Supplementary Note: Sequence changes in a 72-residue minibinder against a HIRAN domain-containing protein

The target was the HIRAN domain-containing protein from Salibacter, and the sequence used may be one domain of it. HIRAN domains are best known as DNA-binding modules. All structures and binding outcomes described here were computed; none was measured in a laboratory.

Target sequence: MRQVKSTIQNWFRSEPVQQAIVFNGALCGIKRYDLPVIYHHLREGVDLTLRVEQNNSIAAYFKNFKIGYIPFSEHRTIKAMLERGFSVSCRVSRVVREKYLPTQSLEIQITA

Starting binder sequence: NIPAKDRIKMSNKRQARLISRLFELMRRAKSKRELRRLKAIARRILEIVALTDHNRGLILALIDALEEMIAD

In silico complex, binder last:
């Protein structure tokens, strides 16, 4: 009976929850952190985490590896949301990379 | 304060789109005058739209950010 209830609930699962886009743009400083073994994993849809540093910069991480920073112009917005207790989702939204070259740009989307 | 029954009902999808637009306008603002106008719009939305608790909080966070940018 528990398996049947779970299957029925999946049949009537509503549309995806709509989150607001609070930032969409390129990470800064990615060349300093471009490690090929890490950056090959970075593709559209990959989840990232955000960490606030002591100087109020906001770094983006893939697992435990720093990959860049949110543009400084946006730190007030993200900080205000975190201070109000919001959890934010951060995902890679676009990667510009040519074969055998460093990643040219890594764009992210932050939603809440 | 507008009573809850008189507030504009808006789907969660439309609320998310509205809020996304507000954050975009903040990023694109080029003057404190535009920031003050956007803050006034955000406050009006808090008064007239029946927002979820989550989305009300997002607009409050936007207003906090706008106030810091205006104070700069």

The starting design was a three-helix minibinder that was modelled against the target mainly through helices 1 and 3. On helix 1, binder residues K13 and A16 lay against target Q18, I19 against A20, and F23 against V22, T77 and M81. Binder S20 and R27 hydrogen-bonded to the target backbone at I21 and V22, respectively. On helix 3, H54 and L58 covered target F86, with L58 also reaching A112, while A61 sat on A80 and M81 and A65 on T77. Charge pairs lined the edge: binder D64 with target R84, and binder E68 and D72 with target R76. Each mutant below was built from the best sequence at that point, called the parent sequence.

1. Mutant 1 combined D6L, I19V and N55Y. Together they were predicted to help binding to the target, and the mutant became the parent sequence. D6, in a loop, had no steady target contact, and neither did L6. On helix 1, V19 kept the contact with target A20. On helix 3, N55 had touched nothing consistently, whereas Y55 hydrogen-bonded to the backbone of target Q18. K13 lost its contact with Q18. The new polar contact from Y55 may have contributed, but the three mutations were not separated.

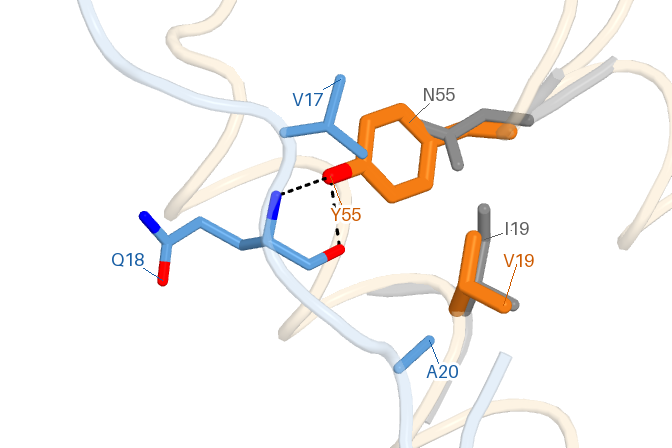
Close-up of I19V and N55Y near target residues V17, Q18 and A20, with the old side chains in gray, the new ones in orange and the target in blue. In every panel, a dashed line is a polar contact in that particular model; some don't hold up in repeat predictions, and the text doesn't count them.

2. After M26Q, Y55T and L58W, the predicted affinity for the target was far lower, and the parent sequence was kept. M26 on helix 1 had rested on target T77; on helix 3, Y55 had hydrogen-bonded to the Q18 backbone and L58 had covered F86 and A112. The mutant's complex could not be modelled with confidence, so its contacts cannot be read. Bulky tryptophan may have been too large for the space leucine filled, though any of the three could have been responsible.

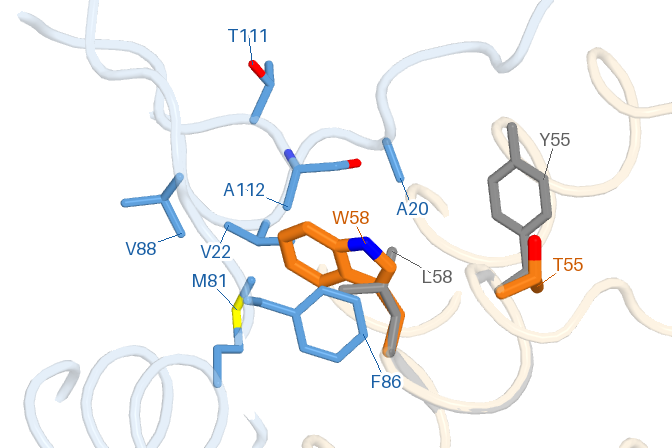
Close-up of Y55T and L58W laid onto the earlier design's pose, with target residues including M81, F86 and A112.

3. The mutant carrying S20L, F23R and A61V was predicted to bind the target far worse, and it was not carried forward. In the parent sequence, S20 hydrogen-bonded to the backbone of target I21, F23 lay on V22, T77 and M81, and A61 on helix 3 sat against A80 and M81. No reliable arrangement of the mutant was obtained. F23R put a positive charge where a nonpolar ring had been, and S20L removed a polar group, so either could plausibly have done harm; their shares are unknown.

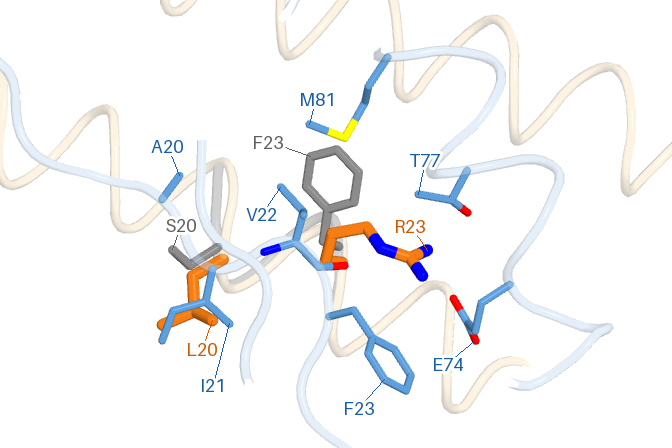
Close-up of S20L and F23R laid onto the earlier design's pose, with target residues including I21, V22, T77 and M81.

4. Status of A4V, K9P and T52K: predicted affinity improved over the parent sequence, and the mutant replaced it. All three positions were in loops, and none had held a steady target contact. V4 and P9 still had none. K52 came only marginally into contact with target E15. Opposite charges make that approach favorable in principle, but so slight a contact does not account for the gain, which cannot be assigned to any one mutation.

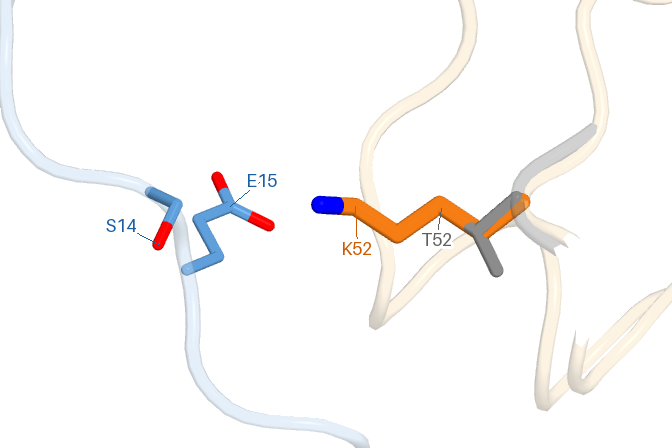
Close-up of T52K near target residues S14 and E15.

5. When D64Y was put into the binder, the predicted affinity for the target fell, and the parent sequence stayed in place. D64, on helix 3, had formed a salt bridge with target R84. Y64 instead lay against A80. This was a single mutation, so the effect belonged to position 64: the likely reason is that an uncharged tyrosine could not replace the attraction between aspartate and arginine.

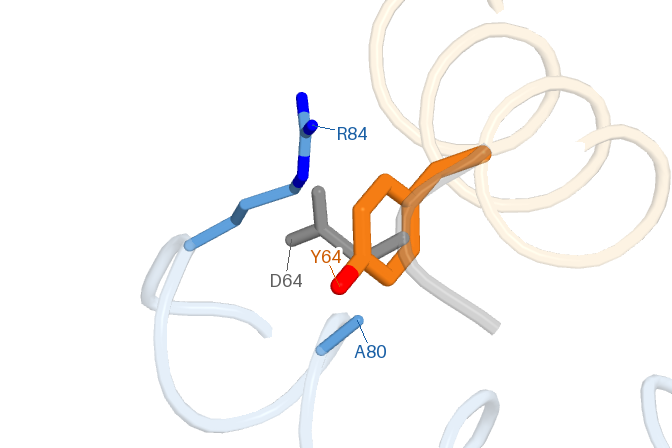
Close-up of D64Y near target residues A80 and R84.

6. Mutant 6 carried E68D alone. It was predicted to leave binding to the target about the same, so the parent sequence was retained. E68, toward the end of helix 3, had lain against target R76. With the shorter aspartate, the contact with R76 became a hydrogen bond from the binder's own backbone at position 68. Both side chains are acidic, which may be why the exchange was tolerated beside an arginine.

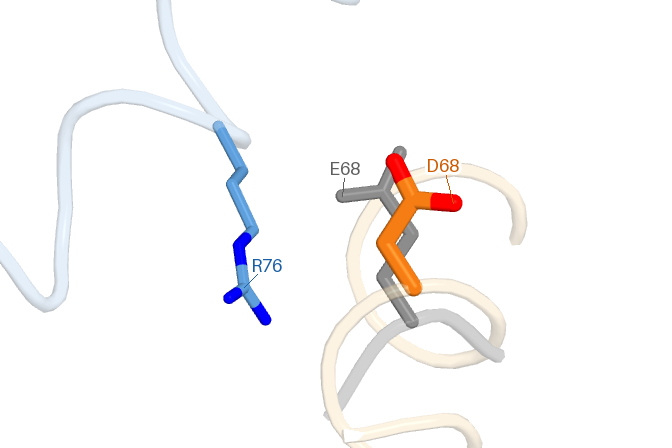
Close-up of E68D near target residue R76.

7. After F23L, the predicted affinity for the target was higher, and this single mutation was carried forward. On helix 1, F23 had covered target V22, T77 and M81; L23 kept V22 and T77 but gave up M81. Elsewhere, R27 gained a salt bridge with E74, L62 reached T77 and A65 reached R76. In exchange, S20 lost its packing on I21, M26 its contact with T77, and E68 its packing on R76. Leucine is smaller than phenylalanine yet still nonpolar, which may have let the surrounding contacts resettle.

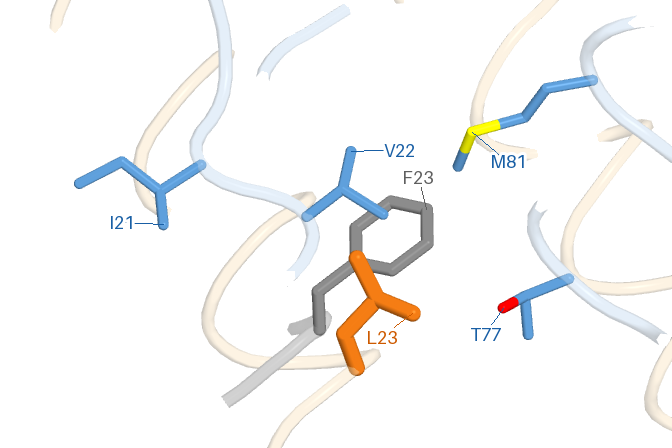
Close-up of F23L near target residues I21, V22, T77 and M81.

8. The mutant with D64N, E68I and M69T was predicted to bind the target far worse, and it was set aside. All three positions were on helix 3. D64 had formed the salt bridge with target R84, while E68 and M69 were only in marginal contact with R76. The mutant gave no dependable model. D64N and E68I each removed a negative charge near an arginine, a plausible source of harm, although M69T cannot be excluded.

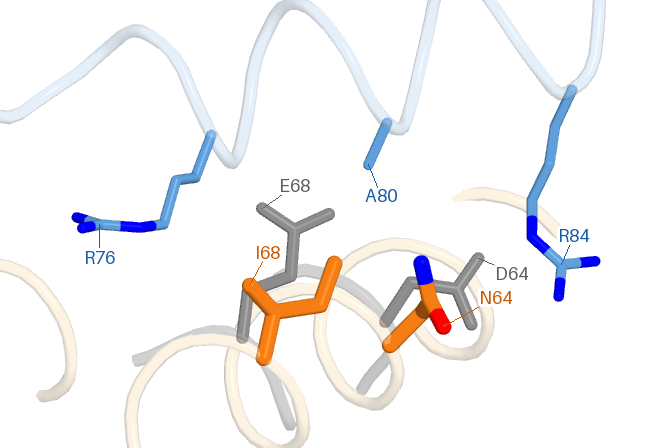
Close-up of D64N and E68I laid onto the earlier design's pose, with target residues R76, A80 and R84.

9. Status of S20L, H54M and A61W: predicted affinity was greatly diminished versus the parent sequence, which remained unchanged. S20 had hydrogen-bonded to the I21 backbone. On helix 3, H54 had lain on target V17 and F86 and hydrogen-bonded to the backbone of A112, and A61 had sat on A80 and M81. The binding arrangement became uncertain. Tryptophan is far larger than alanine and may not have fitted, but two polar contacts were also at stake.

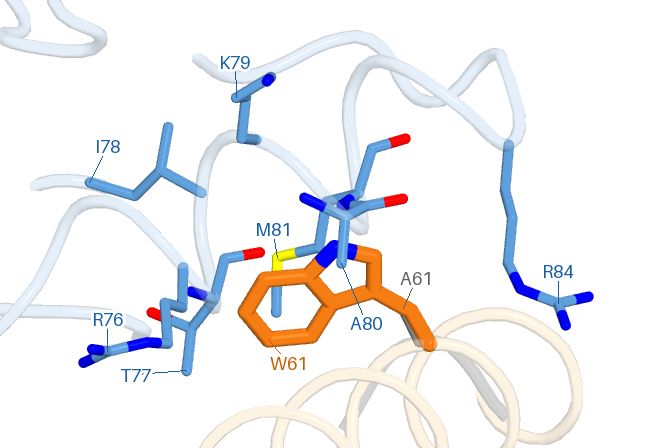
Close-up of A61W laid onto the earlier design's pose, with target residues including T77, A80, M81 and R84.

10. When K52R, Y55R and E68P were put into the binder together, the predicted affinity for the target fell sharply, and they were dropped. K52 had made a faint contact with target E15, Y55 a hydrogen bond to the Q18 backbone, and E68 a slight contact with R76. The modelled complex was no longer trustworthy. Proline disfavors helices, and position 68 was on helix 3, so E68P is a reasonable suspect; Y55R also changed a contacting residue.

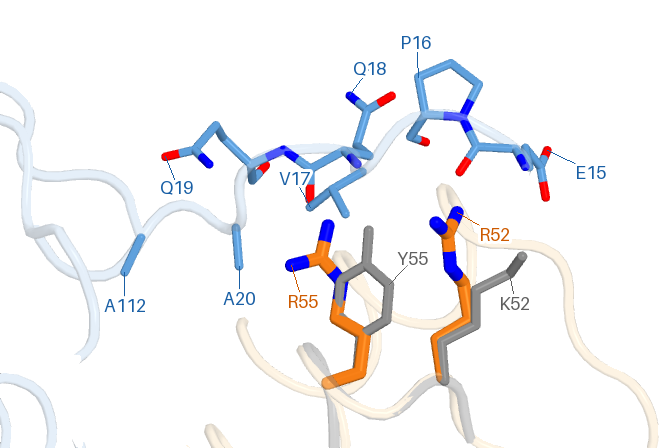
Close-up of K52R and Y55R laid onto the earlier design's pose, with target residues including E15, P16 and Q18.

11. Mutant 11 combined N12T, I45T and K52T. It was predicted to hurt binding to the target, and the parent sequence was kept. On helix 1, N12 had lain on target E15 and hydrogen-bonded to the backbone of P16; T12 made only a slight contact with Q18. I45, on helix 2, had no steady contact before or after, and K52's faint touch on E15 disappeared. E68 regained packing on R76, while R27 lost its packing on F23. Loss of the asparagine's polar contact may explain part of the decline.

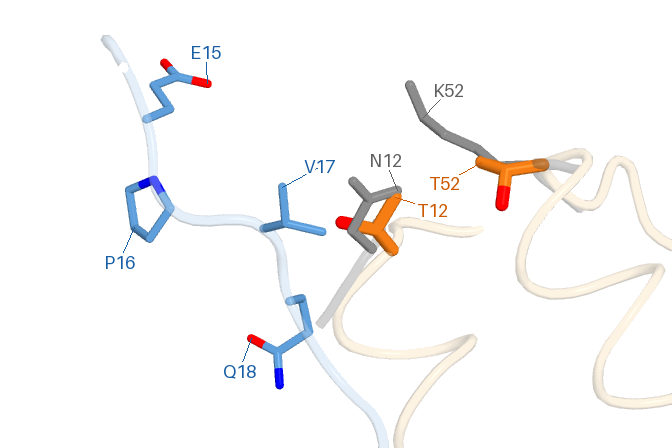
Close-up of N12T and K52T near target residues E15, P16, V17 and Q18.

12. After H54M, E68Y and D72W, the predicted affinity for the target was far lower, and none of the three was retained. H54 had combined packing on V17 and F86 with a hydrogen bond to the A112 backbone. E68 had lightly touched R76, and D72, the last residue of the binder, had formed a salt bridge with it. The model offered no settled pose. Two acidic residues near an arginine were lost along with a polar histidine, so the cause remained shared.

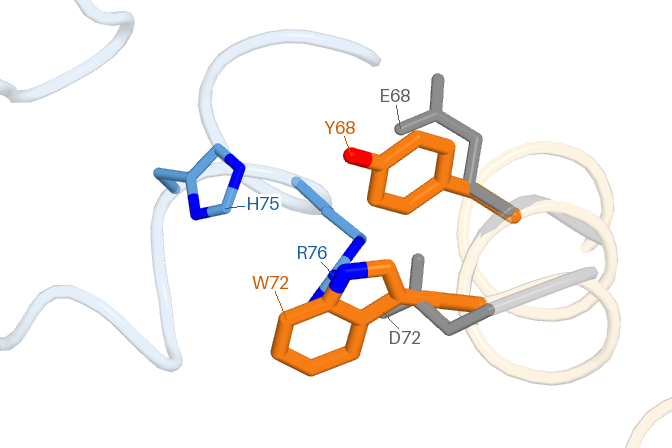
Close-up of E68Y and D72W laid onto the earlier design's pose, with target residues H75 and R76.

13. The D72G mutant was predicted to bind the target about as well as before, and the parent sequence was retained. D72 had formed a salt bridge with target R76; G72, with no side chain to offer, made no steady contact. R27 also lost its packing on F23. These losses would suggest weaker binding, so the contacts do not explain the unchanged prediction. One possibility is that a charge pair at the very end of the chain contributed little.

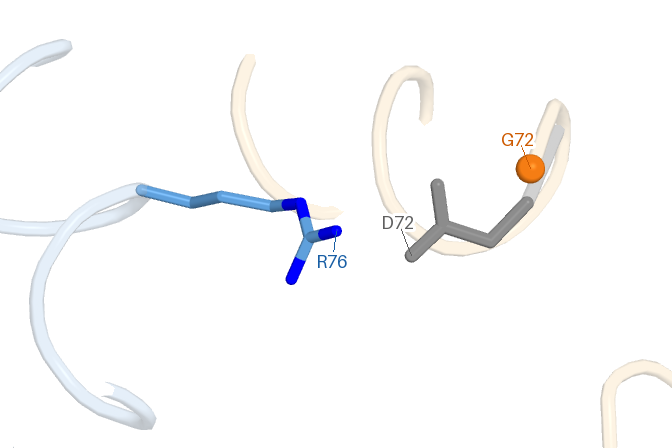
Close-up of D72G near target residue R76.

14. Status of S20T, L60E and L62Q: predicted affinity was retained from the parent sequence, which was not replaced. T20 kept the hydrogen bond to the I21 backbone and added packing on I21. On helix 3, L60 had lain against target R84, and E60 formed a salt bridge with it instead. L62 had touched T77, but Q62 made no steady contact. L23 also lost T77, while E68 packed on R76 again. Gains and losses may have balanced, though their separate effects are unknown.

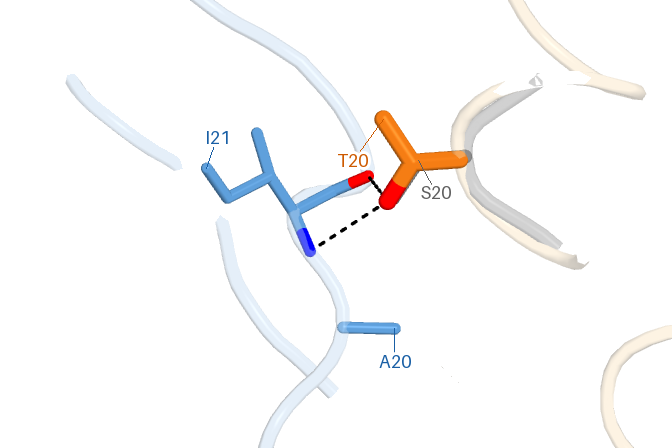
Close-up of S20T near target residues A20 and I21.

15. When A61D, E68Y and M69Q were put into the binder, the predicted affinity for the target fell steeply, and the parent sequence stood. A61 had sat on target A80 and M81, and both E68 and M69 had made slight contacts with R76. The mutant's placement on the target was unclear. A61D put a charged group against a nonpolar patch, which probably did not help, but the other two mutations were not tested apart from it.

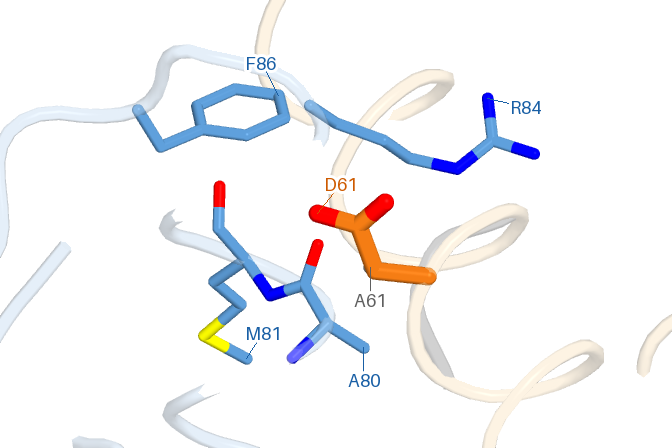
Close-up of A61D laid onto the earlier design's pose, with target residues A80, M81, R84 and F86.

16. Mutant 16 combined K13Q, H54M and Y55M. It was predicted to hurt binding to the target badly, and it was rejected. K13 had touched target Q18 only lightly. H54 had hydrogen-bonded to the A112 backbone while lying on V17 and F86, and Y55 had hydrogen-bonded to the Q18 backbone. No firm pose could be assigned. Methionine is nonpolar and could not supply either side-chain hydrogen bond, a likely but unisolated reason.

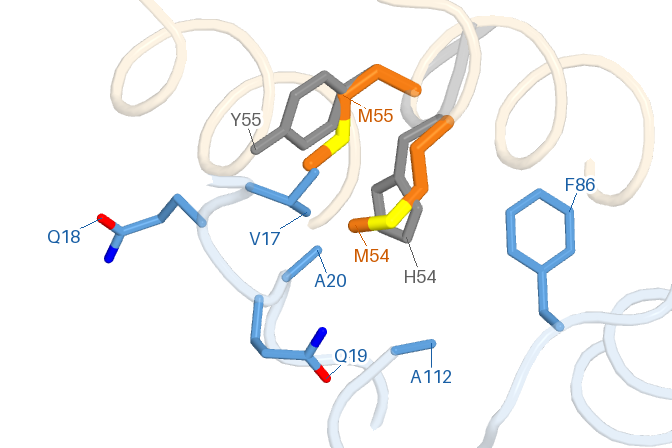
Close-up of H54M and Y55M laid onto the earlier design's pose, with target residues including Q18, F86 and A112.

17. After N12R, L23F and K52T, the predicted affinity for the target was far lower, and the parent sequence was kept. R12 made only slight contact with E15 and Q18, losing asparagine's hydrogen bond to the P16 backbone. F23 covered V22, T77 and M81, and T52 touched nothing steadily. M26 regained T77 and E68 regained R76, but A16 lost A20, L62 lost T77, and R27 lost its salt bridge with E74. Restoring the larger ring added contact without rescuing the mutant; no single mutation could be blamed.

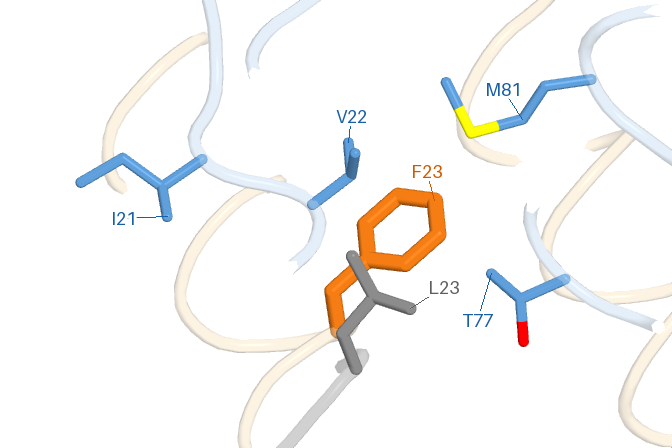
Close-up of L23F near target residues I21, V22, T77 and M81.

18. The R27K mutant was predicted to bind the target worse, and it was not adopted. R27, on helix 1, had hydrogen-bonded to the V22 backbone, packed on F23 and formed a salt bridge with E74. K27 kept only a slight contact with E74. With no other mutation present, the loss belonged to position 27. Both residues are positively charged, so charge alone was evidently not enough; arginine's larger polar group probably mattered.

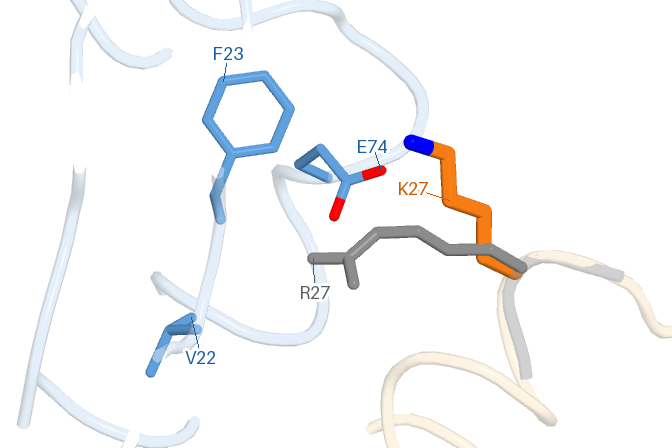
Close-up of R27K near target residues V22, F23 and E74.

19. Status of N12K, L23V and L58Y: predicted affinity was far below that of the parent sequence, which was kept. N12 had packed on E15 and hydrogen-bonded to the P16 backbone, L23 had covered V22 and T77, and L58 had lain on M81, F86 and A112. The complex could not be positioned reliably. L58Y brought a bulkier, partly polar side chain into a nonpolar contact, which may have been unfavorable, but all three replaced residues had been in contact.

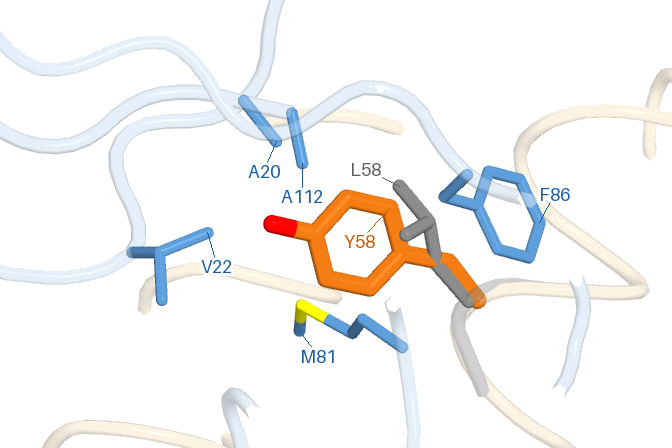
Close-up of L58Y laid onto the earlier design's pose, with target residues including M81, F86 and A112.

The best design overall was therefore mutant 7, which carried A4V, D6L, K9P, I19V, F23L, T52K and N55Y relative to the start. It was predicted to bind far better than the starting design, with a confidently modelled interface.

Final binder sequence: NIPVKLRIPMSNKRQARLVSRLLELMRRAKSKRELRRLKAIARRILEIVALKDHYRGLILALIDALEEMIAD

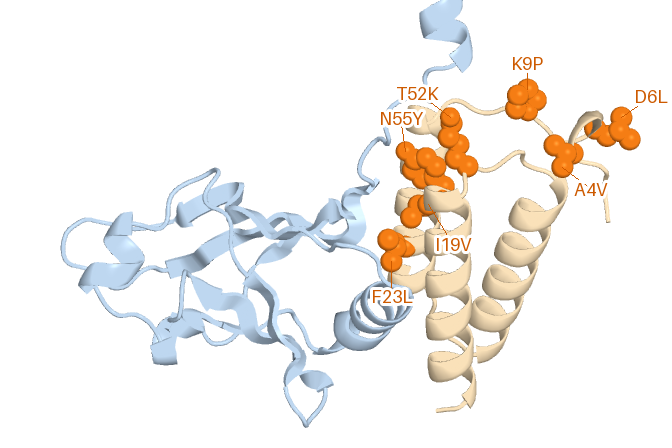
The whole final complex, with the target in pale blue, the binder in pale orange and the side chains that differ from the start shown as orange spheres.

What this target wants from a binder, according to the predictions, is two helices that combine small or medium nonpolar side chains with well-placed polar ones. On helix 1, the clearest evidence concerns positions 23 and 27. Leucine was favored over phenylalanine at 23, against target V22 and T77. Arginine was favored over lysine at 27, where it met the V22 backbone, F23 and E74. Position 20 suits a small hydroxyl residue facing the I21 backbone: threonine appeared in a neutral mutant, leucine only in poor ones. Asparagine at 12 is worth keeping, since threonine, arginine and lysine each appeared only in weaker combinations.

On helix 3, aspartate at 64 is favored opposite target R84; tyrosine alone weakened the prediction. The models also support histidine at 54, tyrosine at 55, leucine at 58 and alanine at 61. Every replacement tried at these positions in the improved sequences came in a far weaker combination, so their individual importance remains uncertain. The end of the helix is more forgiving: E68D and D72G each changed little, though bulkier or nonpolar replacements there appeared only in poor combinations.

The predictions therefore favor avoiding large or charged side chains at 61, aromatic ones at 58, and nonpolar substitutes for the polar residues at 20, 54 and 55. The loop mutations accompanied gains, but their contacts do not show why.